# Substitutions in an antibody Fv against acylphosphatase

Target, acylphosphatase from Pseudomonadota: MAAGAPCGYFHEMLLHLRIYGRVQGVGFRHYLTRAARQLGLYGWVRNRSDGSVEAVACGSEEAVQQLLAWSQRGPSAAFVERVESQPWEGETPKADFVQRSTI

Starting Fv (heavy chain H: and light chain L:, each numbered sequentially): VH: EVQLVQSGAEVKKPGASVKVSCKASGYTFTSYAMHWVRQAPGQGLEWIGGIDPKYGITKYRQKFQGRVTMTADTSTSTVYMELSSLRSEDTAVYYCARLPESDDPDAPIGALAVWGQGTLVTVSS VL: DVQVTQSPSSLSASVGDRVTITCRSSQSLEDIDGFISLSWYLHKPGKAPQLLIYEISNRFSGVPDRFSGSGSGTDFTLTISSLQPEDFATYYCMQDSYSEYTFGQGTKVEIK

All structures and binding changes here are computed predictions, not measurements.

## CDR-H2 and its neighbouring loops

Is H:p.Gly50Trp likely to gain or lose affinity for the target? It is predicted to lose a great deal. H:Gly50, in CDR-H2, only grazes target Phe79, and the variant cannot be placed reliably on the target. A bulky indole may simply not fit here.

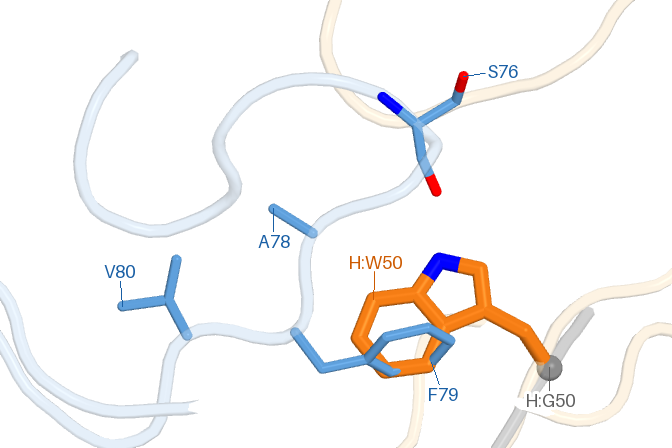
H:p.Gly50Trp overlaid on the earlier pose near target Ser76, Ala78, Phe79 and Val80, with the old side chain gray, the new one orange and target residues blue. Only one of the repeated predictions is pictured each time, with dashes for its possible hydrogen bonds; only those that persist from model to model count as bonds in the text.

Is H:p.Lys59Ala bad news for binding? Yes, predicted binding suffers badly. In CDR-H2, H:Lys59 hydrogen-bonds to the backbone of target Pro75, Ser76 and Ala78 and lies against Phe79. Alanine has neither the reach nor the amino group, which probably explains why no dependable pose emerges.

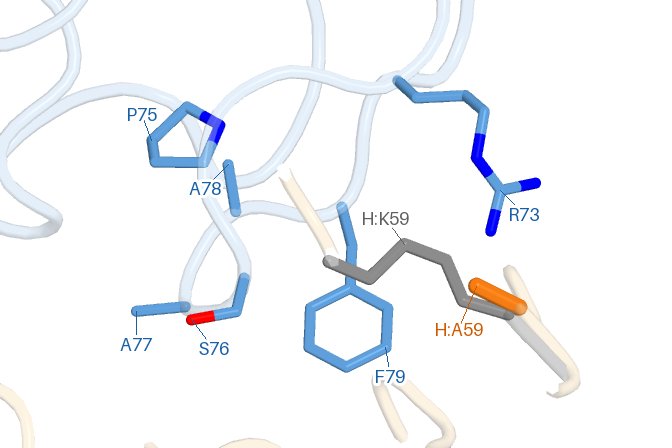
H:p.Lys59Ala overlaid on the earlier pose near target Pro75, Ser76, Ala78 and Phe79.

Does L:p.Asp96Glu make this Fv a better binder? No, it is predicted to be about the same, so the starting design stays. The CDR-L3 aspartate makes a backbone hydrogen bond with target Ser76, and the longer glutamate also bonds to that serine. Packing on target Tyr31 passes from L:Phe35 to L:Tyr98, apparently an even trade.

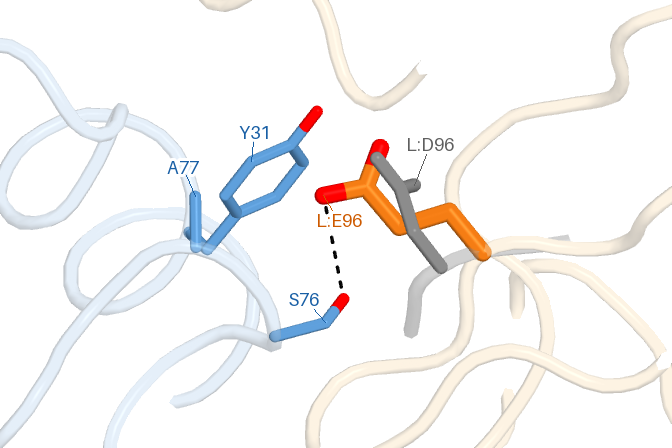
L:p.Asp96Glu with target Tyr31, Ser76 and Ala77.

How does H:p.Asp52Tyr + H:p.Leu99Arg affect the thermodynamic favourability of binding? It is predicted to fall sharply. H:Asp52 forms a salt bridge with target Arg22 and packs against it and Phe79, while H:Leu99 in CDR-H3 just brushes target Ala77. The variant's placement is uncertain. Losing the charge pair could be responsible, as could introducing arginine.

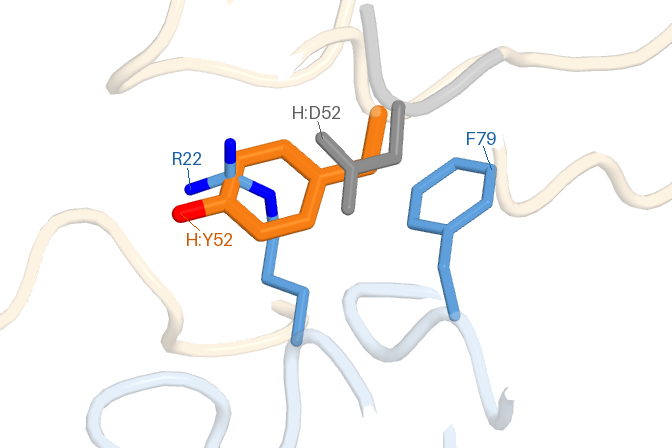
H:p.Asp52Tyr overlaid on the earlier pose near target Arg22 and Phe79.

What is the predicted effect of H:p.Gly50Tyr on binding? Negative, so the starting design remains the best design so far. Glycine's light touch on target Phe79 again gives way to an unsettled pose. The loss is smaller than with tryptophan, but both rings suggest limited room.

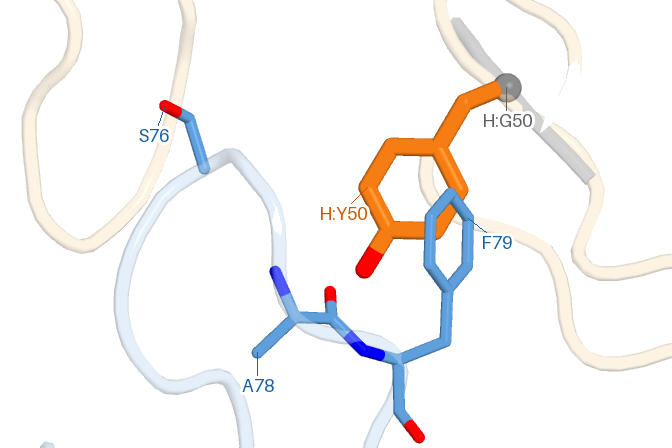
H:p.Gly50Tyr overlaid on the earlier pose near target Ser76, Ala78 and Phe79.

## CDR-H3 and the light-chain aromatics

Is H:p.Ala107Tyr + L:p.Phe35Tyr likely to raise or lower affinity? It is predicted to raise it, and both substitutions are carried forward. In CDR-H3, H:Ala107 has no lasting contact, whereas tyrosine reaches target His30 to pack and hydrogen-bond. In CDR-L1, L:Phe35 rests on target His30 and Tyr31, and its replacement keeps only Tyr31. The new bond plausibly helps, though neither substitution is tested alone.

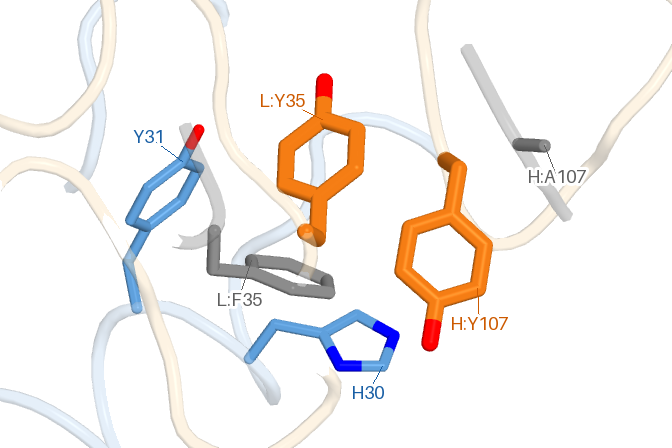
H:p.Ala107Tyr + L:p.Phe35Tyr with target His30 and Tyr31, the old binder overlaid on the new pose.

Is L:p.Tyr101His bad news for binding? No, predicted binding rises greatly, and the substitution is kept. The CDR-L3 tyrosine presses against target Ser76, which the smaller histidine hardly reaches. The pose shifts: H:Pro108 meets target Ala77, L:Ile32 meets target Ala35, and L:Asp31 forms a salt bridge with target Arg73. Meanwhile H:His35 leaves target Phe79, and H:Lys59 leaves Arg73. The gain seems to come from this reseating more than from histidine's own contact.

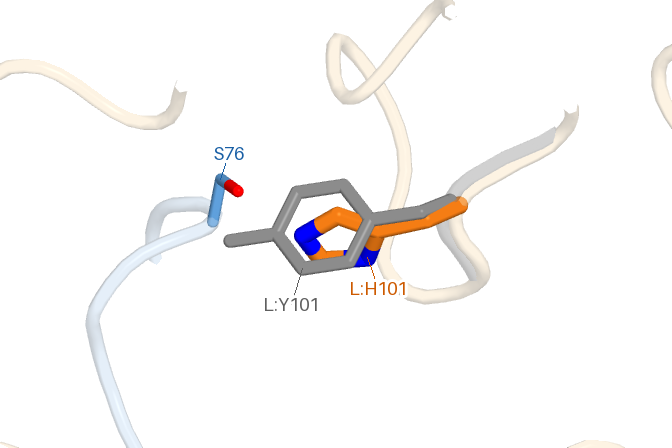
L:p.Tyr101His with target Ser76, the old binder overlaid on the new pose.

## CDR-H2 and CDR-L1

Does H:p.Gly50Pro improve on the best design so far? No, it makes a far worse predicted binder. Proline packs against target Phe79, which glycine only skims, and some contacts form elsewhere. However, H:Lys59 loses its hydrogen bonds to the backbone of target Ser76 and Ala78, and H:Ser31 loses its bond to target Arg22. As with the aromatic rings, added bulk here may disturb the surrounding fit.

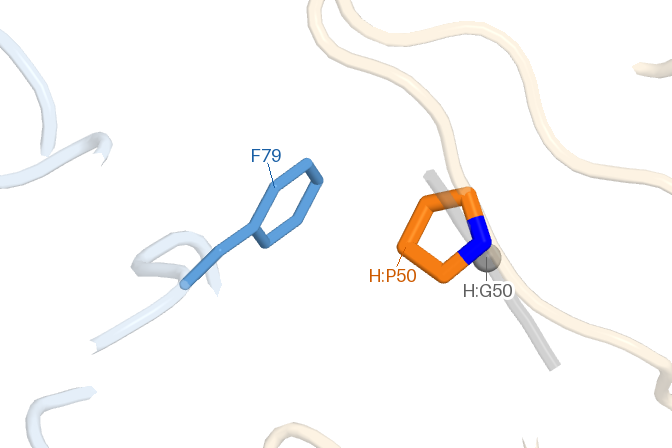
H:p.Gly50Pro with target Phe79.

What happens to the favourability of binding with L:p.Asp31Asn? It is computed to be essentially unaffected, and aspartate stays. The neutral amide gives up the CDR-L1 salt bridge to target Arg73, while H:Pro105 gains packing on target Gly25. Either the bridge contributes little or the new contact compensates.

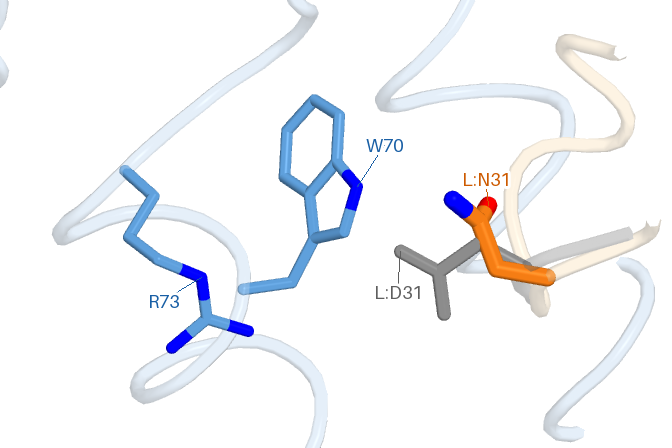
L:p.Asp31Asn with target Trp70 and Arg73.

In brief, what is the expected effect of H:p.Ile51Leu + L:p.Gly34Asn on binding? Strongly negative. Either residue at H:51 scarcely meets target Phe79, but L:Asn34 lacks glycine's backbone hydrogen bond to target Arg34. The H:Tyr107 bond to target His30, the L:Asp31 salt bridge and L:Ile32 packing on target Trp70 also disappear. CDR-L1 may need glycine's backbone freedom, although the leucine could share the blame.

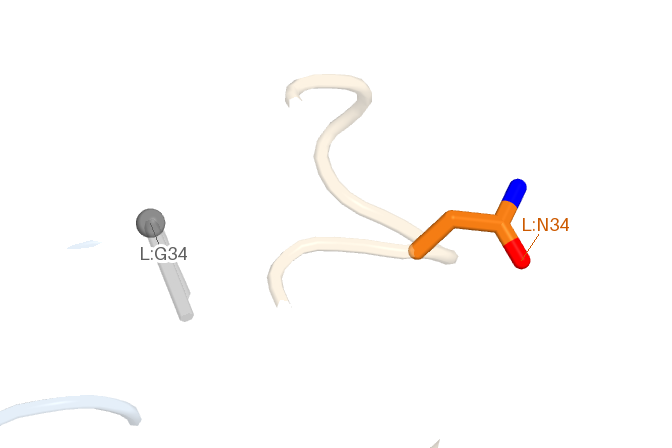
L:p.Gly34Asn, the old binder overlaid on the new pose, with no target residue near enough to draw.

Is H:p.Ile57Val + L:p.Glu30Asp likely to gain or lose affinity? A large loss is predicted. Both side chains shorten. H:Val57 keeps isoleucine's packing on target Phe79 and Glu81 but misses Gly21, and L:Asp30 brushes target Arg34 where glutamate has no stable partner. The pose moves, breaking the H:Tyr107 hydrogen bond, the L:Asp31 salt bridge and H:Pro108 packing on target Ala77. That movement may matter more than either local change.

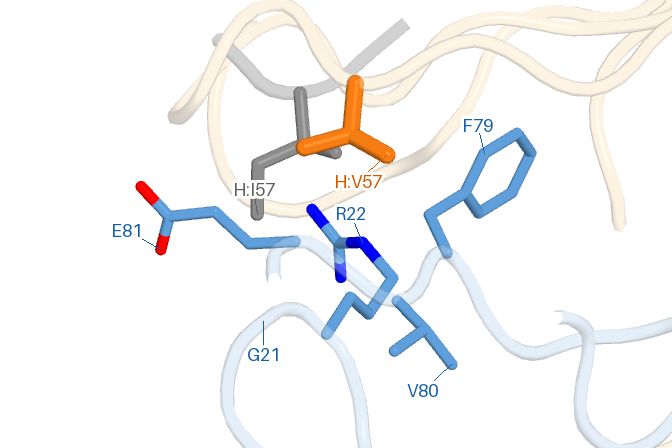
H:p.Ile57Val with target Gly21, Arg22, Phe79, Val80 and Glu81.

## Around target Arg22 and Phe79

Does H:p.Ser31Glu + H:p.Asp52Val spell trouble for binding? Yes, modelled binding suffers severely. H:Ser31 in CDR-H1 holds target Arg22 through a backbone hydrogen bond, and H:Asp52 holds it through a salt bridge. Valine cannot pair with that charge, and the new glutamate apparently does not compensate, though there is no trustworthy pose to confirm this.

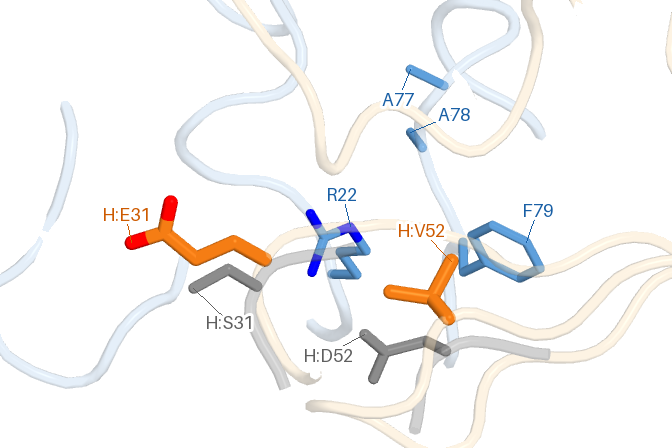
H:p.Ser31Glu + H:p.Asp52Val overlaid on the earlier pose near target Arg22, Ala77, Ala78 and Phe79.

Does H:p.Ala33Leu + L:p.Asp96Val make a better binder? No, the prediction is a much worse one, with no clear binding geometry. H:Ala33 already sits against target Phe79, so leucine may crowd the ring. L:Asp96 packs against and hydrogen-bonds to target Ser76, and valine offers no polar side chain. Either change could account for the loss.

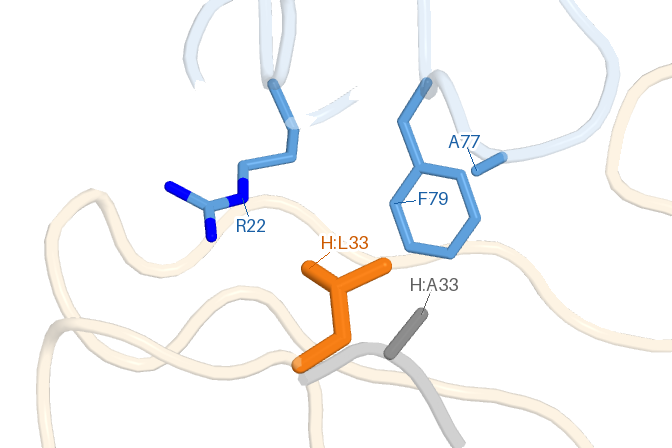
H:p.Ala33Leu with target Arg22, Ala77 and Phe79.

How does the favourability of binding respond to H:p.Asp52Tyr + L:p.Gly34Tyr? It is predicted to drop steeply, and the complex cannot be modelled with confidence. One tyrosine removes the acid paired with target Arg22, and the other replaces the glycine whose backbone bonds to target Arg34. Every variant at either position fares poorly, but always alongside another substitution.

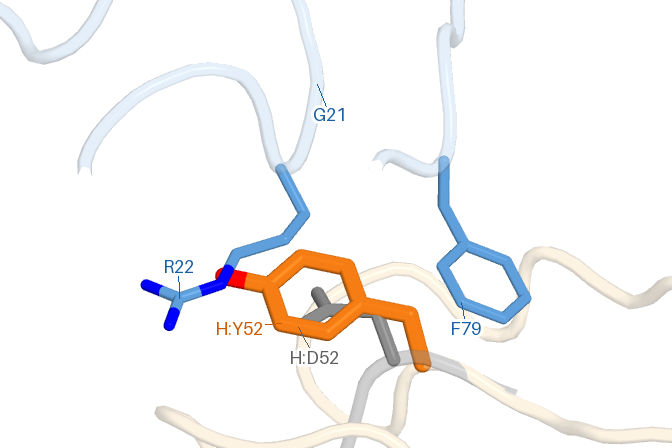
H:p.Asp52Tyr with target Gly21, Arg22 and Phe79.

## Around target Trp70 and Ser76

How is H:p.Ile57Val + L:p.Asp33Tyr expected to affect binding? Negatively, so the best design so far is unchanged. H:Val57 again misses target Gly21. L:Asp33 packs against target Tyr31 and Trp70 and hydrogen-bonds to Trp70, whereas tyrosine lies against Ala35 and Trp70 without that bond. L:Ile32 loses its hold on Ala35 and Trp70, perhaps displaced by the ring, and L:Asp96 loses a bond to target Ser76. New hydrogen bonds from H:Asp106 and L:Tyr35 seem insufficient to compensate.

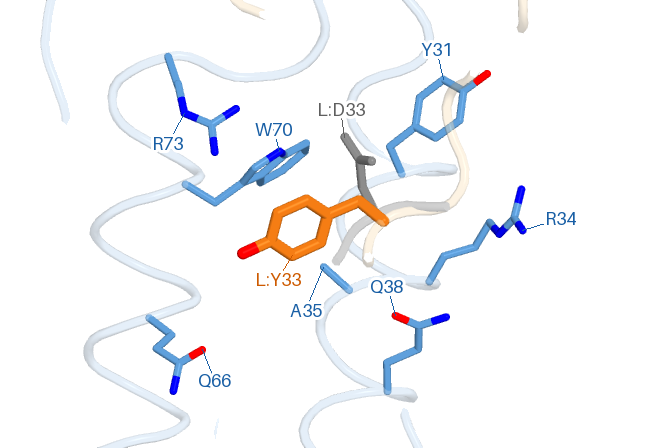
L:p.Asp33Tyr with target Tyr31, Arg34, Ala35 and Trp70 among the surrounding residues.

Is affinity likely to rise or fall with H:p.Gly110Thr? It is predicted to rise, and the substitution is kept. H:Gly110 in CDR-H3 has no consistent contact, while threonine nestles against target Ser76 and Ala77, probably filling spare space. This step also brings H:Pro105 onto target Gly25 and H:Asp106 onto target His30, and gives L:Asp33 a backbone hydrogen bond to target Arg34.

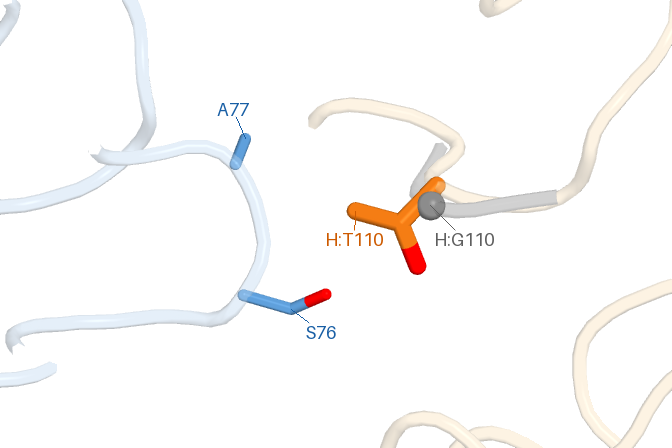
H:p.Gly110Thr with target Ser76 and Ala77.

## The whole interface

The best design overall carries H:p.Ala107Tyr + H:p.Gly110Thr + L:p.Phe35Tyr + L:p.Tyr101His. Its predicted binding ranks far above the start, and its interface is modelled confidently.

Its sequence: VH: EVQLVQSGAEVKKPGASVKVSCKASGYTFTSYAMHWVRQAPGQGLEWIGGIDPKYGITKYRQKFQGRVTMTADTSTSTVYMELSSLRSEDTAVYYCARLPESDDPDYPITALAVWGQGTLVTVSS VL: DVQVTQSPSSLSASVGDRVTITCRSSQSLEDIDGYISLSWYLHKPGKAPQLLIYEISNRFSGVPDRFSGSGSGTDFTLTISSLQPEDFATYYCMQDSYSEHTFGQGTKVEIK

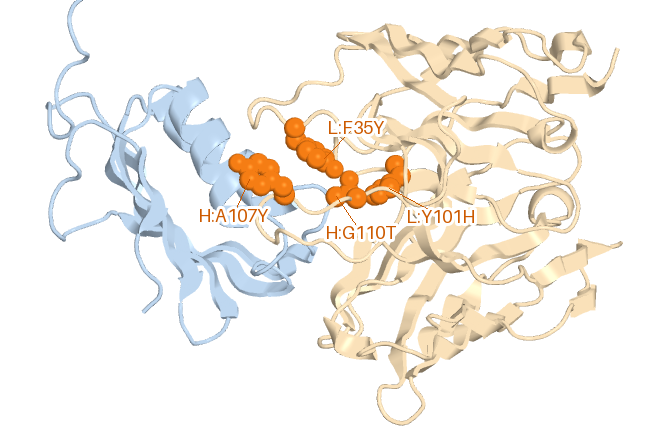
The final complex, with the target pale blue, the binder pale orange and side chains that differ from the start as orange spheres.

Around target Arg22 and Phe79, the predictions favour small residues at H:Gly50 and probably H:Ala33, with the long, charged H:Lys59 reaching the backbone of target Ser76 and Ala78. They also favour keeping acidic H:Asp52 and hydrophobic H:Ile57, though that evidence comes from paired substitutions.

Beside target Ser76, they favour modest side chains, namely threonine at H:110 and histidine over tyrosine at L:101, and accept either acid at L:96. Along the target's helices, they favour tyrosines at H:107 and L:35 taken together, with L:Ile32 packing and L:Asp33 and L:Gly34 supplying hydrogen bonds. The charge on L:Asp31 appears dispensable.

They argue most directly against aromatic rings or proline at H:50 and against trimming H:Lys59 to alanine. More tentatively, they warn against removing the acid at H:52 or adding a side chain at L:34.